# Reading a minibinder interface on 5-formyltetrahydrofolate cyclo-ligase

The target is a bacterial 5-formyltetrahydrofolate cyclo-ligase, an enzyme of folate metabolism. Its binding site combines an exposed strand near the C-terminus with neighbouring loops and helices.

Target sequence: MSKRSIRAQFLAERKSCPVDICISLSAEIQQRFLRSKLFYYAECLALYSAIHNEVLTDTVSRRALEVGKTLVYPRIKDDVLEFVEVLSQADLAPGAFGVLEPQGDRLVPTEMLDLIVVPGVVFDQVGHRLGYGRGYYDRTLTVCRADCVKVGFAYDFQLTASLPSAEHDKALSVLMTESCTIDFTA

Starting binder, 69 residues: MRRELVYEFPDSRYDARVYKQDDGRMAARLRDKKTGRVLFLHFYKSYLSRDYAQDLINRFYNRLFKPDR

Computed backbone of the complex, before any changes:
Amino acid sequence: MSKRSIRAQFLAERKSCPVDICISLSAEIQQRFLRSKLFYYAECLALYSAIHNEVLTDTVSRRALEVGKTLVYPRIKDDVLEFVEVLSQADLAPGAFGVLEPQGDRLVPTEMLDLIVVPGVVFDQVGHRLGYGRGYYDRTLTVCRADCVKVGFAYDFQLTASLPSAEHDKALSVLMTESCTIDFTA
Amino acid sequence: MRRELVYEFPDSRYDARVYKQDDGRMAARLRDKKTGRVLFLHFYKSYLSRDYAQDLINRFYNRLFKPDR
Repeated sequence: MSKRSIRAQFLAERKSCPVDICISLSAEIQQRFLRSKLFYYAECLALYSAIHNEVLTDTVSRRALEVGKTLVYPRIKDDVLEFVEVLSQADLAPGAFGVLEPQGDRLVPTEMLDLIVVPGVVFDQVGHRLGYGRGYYDRTLTVCRADCVKVGFAYDFQLTASLPSAEHDKALSVLMTESCTIDFTA
Repeated sequence: MRRELVYEFPDSRYDARVYKQDDGRMAARLRDKKTGRVLFLHFYKSYLSRDYAQDLINRFYNRLFKPDR
């Protein structure tokens, strides 16, 4: 099955999920992450701004600021993601594709990330993901430190057995769903 | 780290073992018999009934080890 066909199938399923259900499932996923040692030990944390029924990250964002972590969000620059530190949710404003992007110039090099939470449309049994097809996160993950923890947030229904992948695609370290955490590094 | 075995779920398709970890929370080791691949699932709950744990294991096995279409 092609990447395009798989993407369409899973996007349709996510779009059909009622918003109140997505909010409730997102709360479970975020609490799972907040209770983890991964969150506890991350000093520099990257989050995404959710669109189109993606798992929300707002609770993690607020808690990260509350406990004094360095919190960064991606912004598109010259076809790559750059990361910009935010000090509050008010530092985010609509940008490319209607996605909230950080305002300002507090750039943080990608090699400073201790942990990155990555969005996706579908995730497989080895920790590969399929996104929207632009490759932004695929390229970003190749330049992260080897010890940067790569965490996916997903609903249970976004899981599949296998995805087509390039030989050098970077796998996630961990995937968190409303039901459990899946550890790919063991 | 100390883990207490709570349940075993023998199955023709997989071996699954559910543990209580040293923090009191439940986790599972799920091994696919066909490929030998192992996944570790952490539930972040201090209790799962046997039936509920088996249902979760079956749902994750079906999603992650059986082909979609």

All structures and outcomes here are model predictions, untested by experiment. Each design is built from, and compared with, the best one so far, called the incumbent.

## The helix end, fourth strand and adjoining loop

The first design puts isoleucine in place of Phe65, which ends the binder's helix and rests against target Gln125. Per the model, binding moves downward. No reliable pose emerges, perhaps because a branched side chain cannot replace the ring's broad surface.

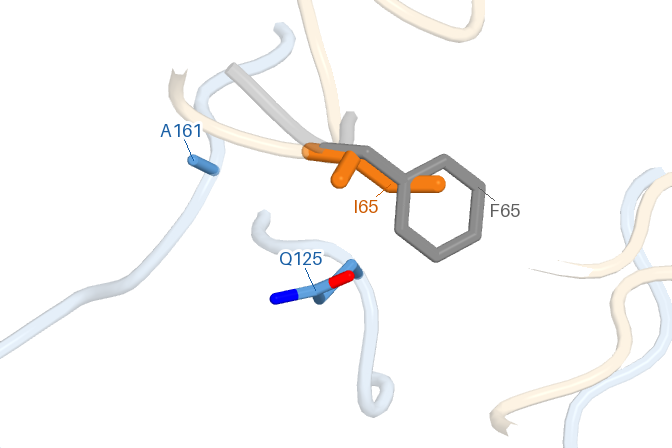
Isoleucine in place of Phe65 near target Gln125 and Ala161, with the old side chain gray, the new one orange and target residues blue. In every panel, a dashed line is a polar contact in that particular model; only those that persist from model to model count as bonds in the text.

Next comes leucine in place of His42, a fourth-strand residue whose backbone hydrogen-bonds to target Arg32 and Thr181. The edit leaves a predicted binder of about equal strength. Its placement is uncertain, so this says little about leucine's fit, and histidine stays.

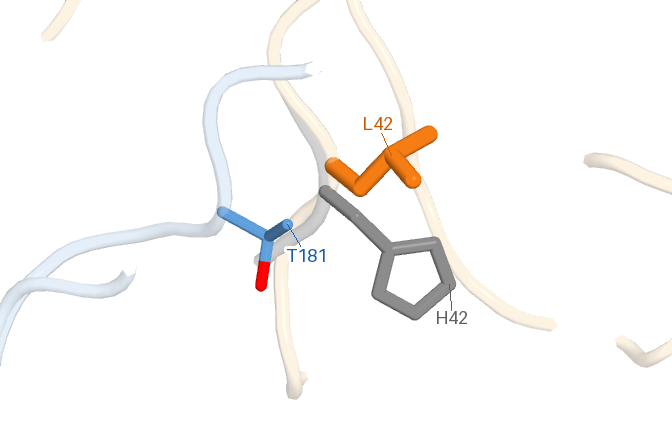
Leucine in place of His42, beside target Thr181.

In the following loop, we consider aspartate in place of Tyr44, which lies against target Arg32. This variant is thought to be far better able to bind, and becomes the incumbent. Asp44 forms a salt bridge with target Arg35, suggesting that this arginine-rich patch prefers a negative charge to a ring.

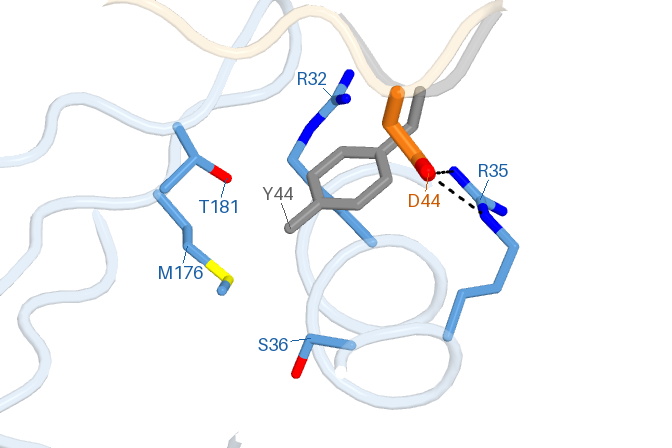
Aspartate in place of Tyr44, with target Arg32, Arg35, Ser36, Met176 and Thr181.

## Side chains of the helix and loop

Now take glutamate in place of Arg63. This helix residue leans on target Asp156, Phe157 and Leu159, and shares a backbone hydrogen bond with target Ala161. Once glutamate is introduced, the modelled binder becomes far weaker. The model cannot place it reliably, and repulsion from Asp156 is a plausible cause.

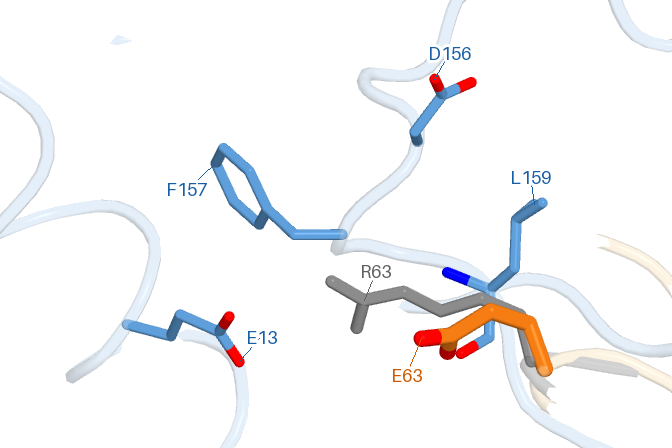
Glutamate in place of Arg63, with target Glu13, Asp156, Phe157 and Leu159.

Another design puts lysine in place of Arg63, amid the same contacts. With lysine, predicted affinity stays about where it was. Lys63 keeps all of them except Phe157, while binder Arg69 loses its hold on target Phe10, Glu13 and Phe157. A long, positive side chain seems to be what matters. The incumbent keeps arginine.

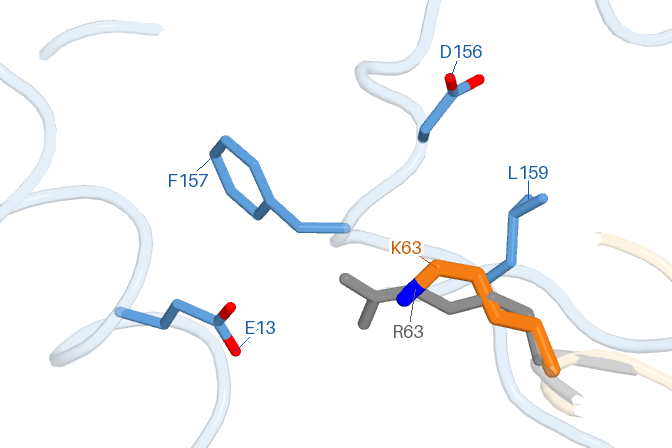
Lysine in place of Arg63, with target Glu13, Asp156, Phe157 and Leu159.

Back in the loop comes tyrosine in place of Phe43, which contacts target Cys180 and hydrogen-bonds through its backbone to target Arg32. Per the model, binding moves neither up nor down. Tyr43 only grazes target Arg32 and Ser179, but binder Asp44 gains a salt bridge to Arg32, and binder Arg59 a hydrogen bond to Ser179. Gains and losses may cancel, and phenylalanine stays.

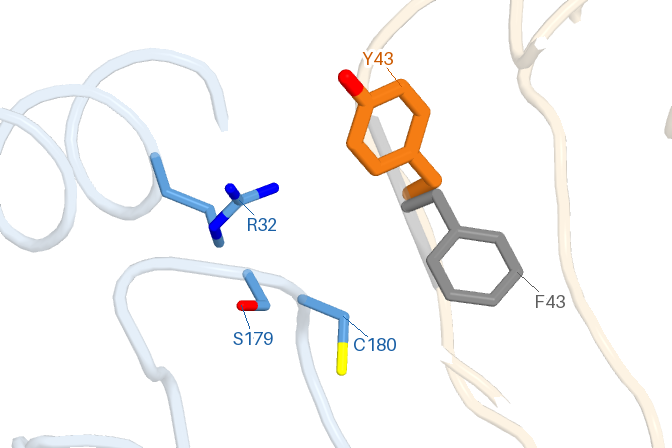
Tyrosine in place of Phe43, with target Arg32, Ser179 and Cys180.

The next edit is glutamine in place of Phe65, the ring against target Gln125. It leaves a far weaker binder in the prediction, with no dependable pose. Like isoleucine, glutamine lacks the flat aromatic face that this position may need.

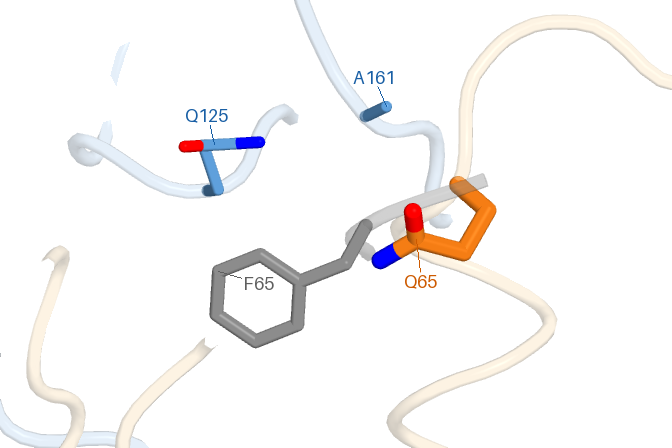
Glutamine in place of Phe65, laid onto the earlier design's pose, near target Gln125 and Ala161.

## Along the fourth strand

Consider phenylalanine in place of Leu41, which nestles against target Cys180 and Ile182. The variant is thought to bind about as well. Phe41 keeps both partners, while binder Leu39 gains contact with target Gln125 and binder Phe60 loses Ile182. This greasy patch apparently accepts either hydrophobic residue, and leucine is retained.

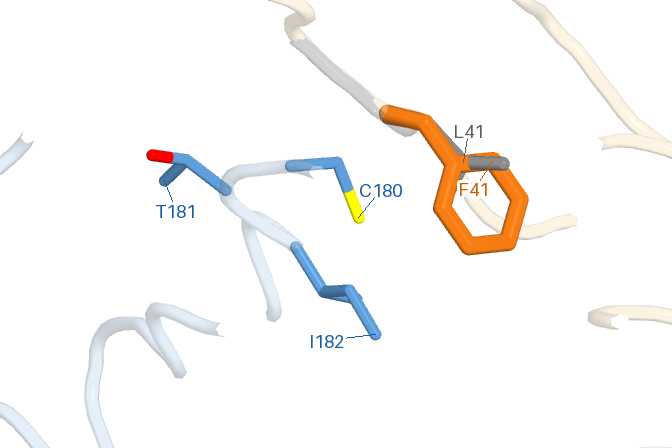
Phenylalanine in place of Leu41, with target Cys180, Thr181 and Ile182.

Next door, we have histidine in place of Phe40, which pairs its backbone with target Asp183 and touches target Ala186. Once histidine is introduced, the modelled binder becomes tighter, giving a new incumbent. Both contacts persist, and binder Leu39 loses target Phe184, so the contacts do not explain the gain. A more polar ring may suit the vicinity of Asp183.

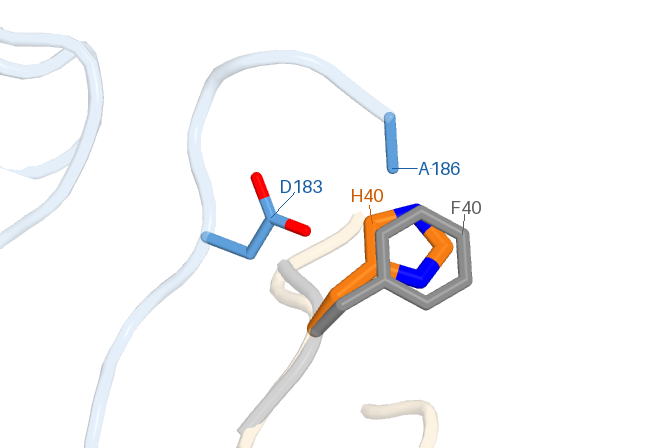
Histidine in place of Phe40, with target Asp183 and Ala186.

One design combines phenylalanine in place of Leu39, glutamate in place of Leu41 and tyrosine in place of Leu64. Leu39 skims target Gln125 and Ile182, and Leu41 meets target Cys180 and Ile182. Leu64, on the helix, touches target Leu159 and Gln125, hydrogen-bonding to the latter through its backbone. With these edits, predicted affinity falls sharply. No trustworthy pose remains. A charge on the greasy patch or crowding by the rings could be responsible, but no single edit can be blamed.

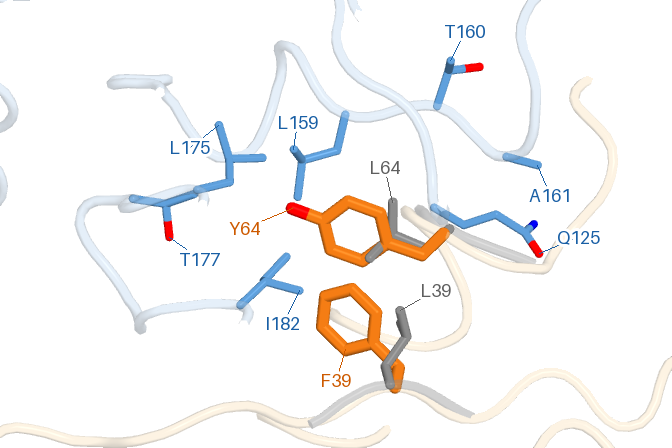
Tyrosine in place of Leu64 and phenylalanine in place of Leu39, laid onto the earlier design's pose, with target residues including Gln125, Leu159 and Ile182.

## The face of the helix

Here the edit is isoleucine in place of Leu56, which only brushes target Ser179. Per the model, binding moves upward, and this design becomes the incumbent. Ile56 sits properly against Ser179, and binder Arg59 gains a hydrogen bond to that serine. The two side chains are equal in size, so the earlier branch point probably improves the fit.

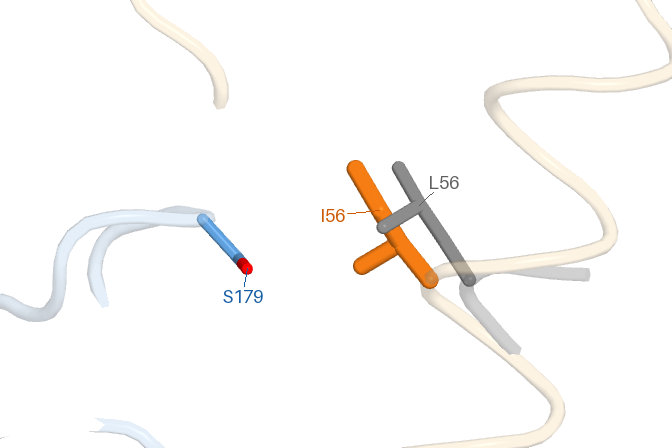
Isoleucine in place of Leu56, beside target Ser179.

Glutamine in place of Phe65 is now tested on this incumbent, where the ring still meets target Gln125. The edit again leaves a far weaker predicted binder. Gln65 makes no lasting contact. Binder Arg63 gains a hydrogen bond to target Leu159, but binder Arg37, Asp44 and Phe60 lose interactions with target Gln125, Arg32 and Ser179, respectively. The ring may therefore steady the wider interface.

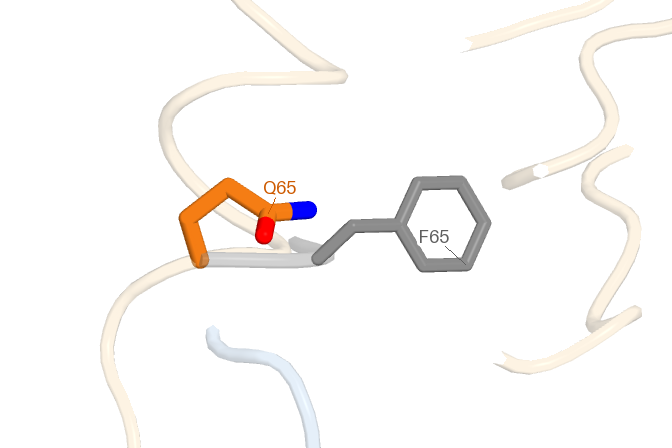
Glutamine in place of Phe65, with the old binder laid onto the new pose and no target residue close enough to draw.

The next design has aspartate in place of Arg3, arginine in place of Lys20 and isoleucine in place of Phe60. Arg3, in a loop, and Lys20, on the second strand, make no persistent target contact. Phe60 spans target Asp156, Leu159, Ser179, Cys180 and Ile182. This variant is thought to be better able to bind, and all three edits carry forward. Asp3 and Arg20 stay out of contact, and Ile60 keeps only Cys180. Binder His42 gains packing with target Thr181, Arg63 gains a hydrogen bond to the backbone of target Leu159, and Phe43 loses Cys180. A smaller side chain may let its neighbours settle, but the credit belongs to the set.

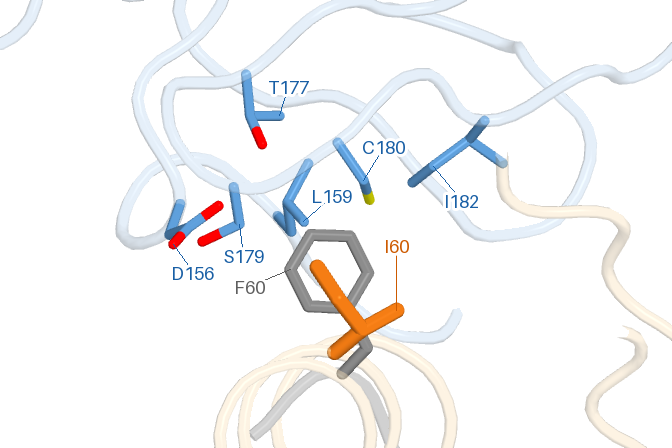
Isoleucine in place of Phe60, with target Asp156, Leu159, Thr177, Ser179, Cys180 and Ile182.

## The fourth strand and its loop

Consider tyrosine in place of Leu39, which lightly touches target Gln125 and Ile182. Once tyrosine is introduced, the modelled binder becomes far weaker, and the incumbent stands. Tyr39 presses against Gln125 and hydrogen-bonds to its backbone, while binder Phe43 regains target Cys180. However, binder Arg37 and Phe65 lose their packing with Gln125, and binder Leu64 loses target Asp124. The bulky ring seems to displace more useful contacts than it makes.

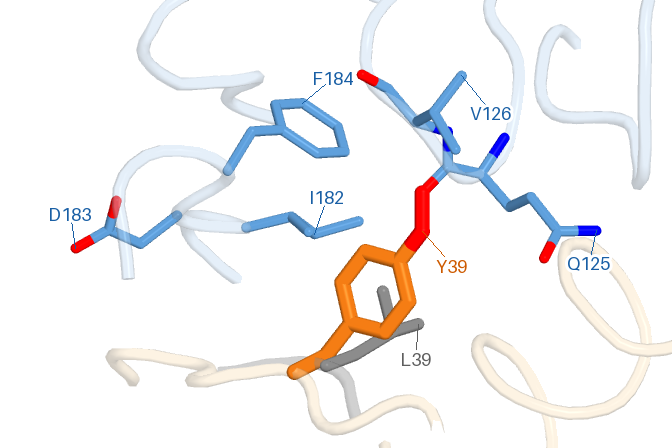
Tyrosine in place of Leu39, with target Gln125, Val126, Ile182, Asp183 and Phe184.

In the loop, take phenylalanine in place of Asp44, which now forms a salt bridge with target Arg32 and a hydrogen bond with target Thr181. With phenylalanine, predicted affinity falls steeply. Phe44 lies against target Arg32, Ser36 and Thr181 but makes neither polar bond. Binder Phe43 regains target Cys180, while His42 loses its packing with Thr181. As with the original tyrosine, a ring appears a poor substitute for charge pairing.

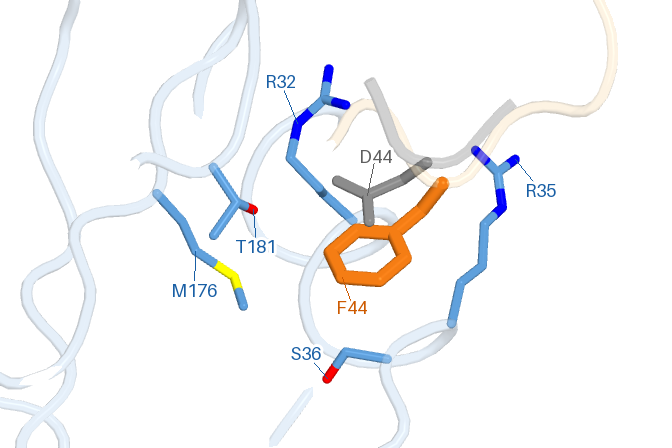
Phenylalanine in place of Asp44, with target Arg32, Arg35, Ser36, Met176 and Thr181.

## The assembled interface

The best design carries Asp3, Arg20, His40, Asp44, Ile56 and Ile60. It is predicted to bind far better than the starting binder, and its modelled interface is confident.

Final sequence: MRDELVYEFPDSRYDARVYRQDDGRMAARLRDKKTGRVLHLHFDKSYLSRDYAQDIINRIYNRLFKPDR

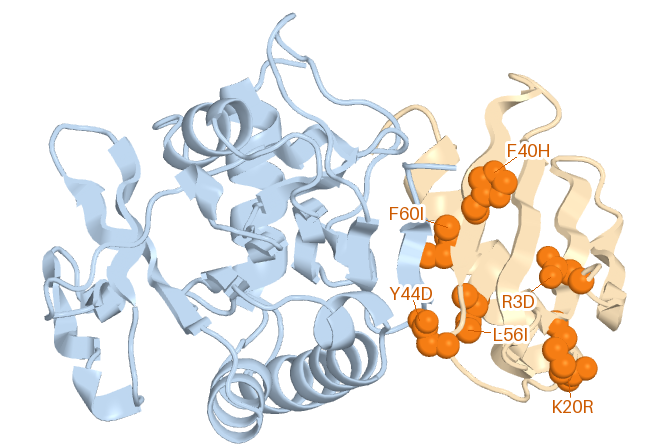
The final complex, with the target pale blue, the binder pale orange and side chains that differ from the start as orange spheres.

The predictions favor a binder strand whose backbone pairs with target Thr181 and Asp183, with histidine at position 40 and a hydrophobic residue at 41 over target Cys180 and Ile182. Binder position 44 wants a negative charge near target Arg32 and Arg35. On the helix, they favor isoleucine at 56, a long, positive side chain at 63 near target Asp156, and phenylalanine at 65 against target Gln125. Isoleucine at 60 is supported only alongside its companion edits.

They argue against aromatic rings at binder position 44, glutamate at 63, isoleucine or glutamine at 65, and tyrosine at 39, where a new hydrogen bond comes at the expense of neighbouring contacts.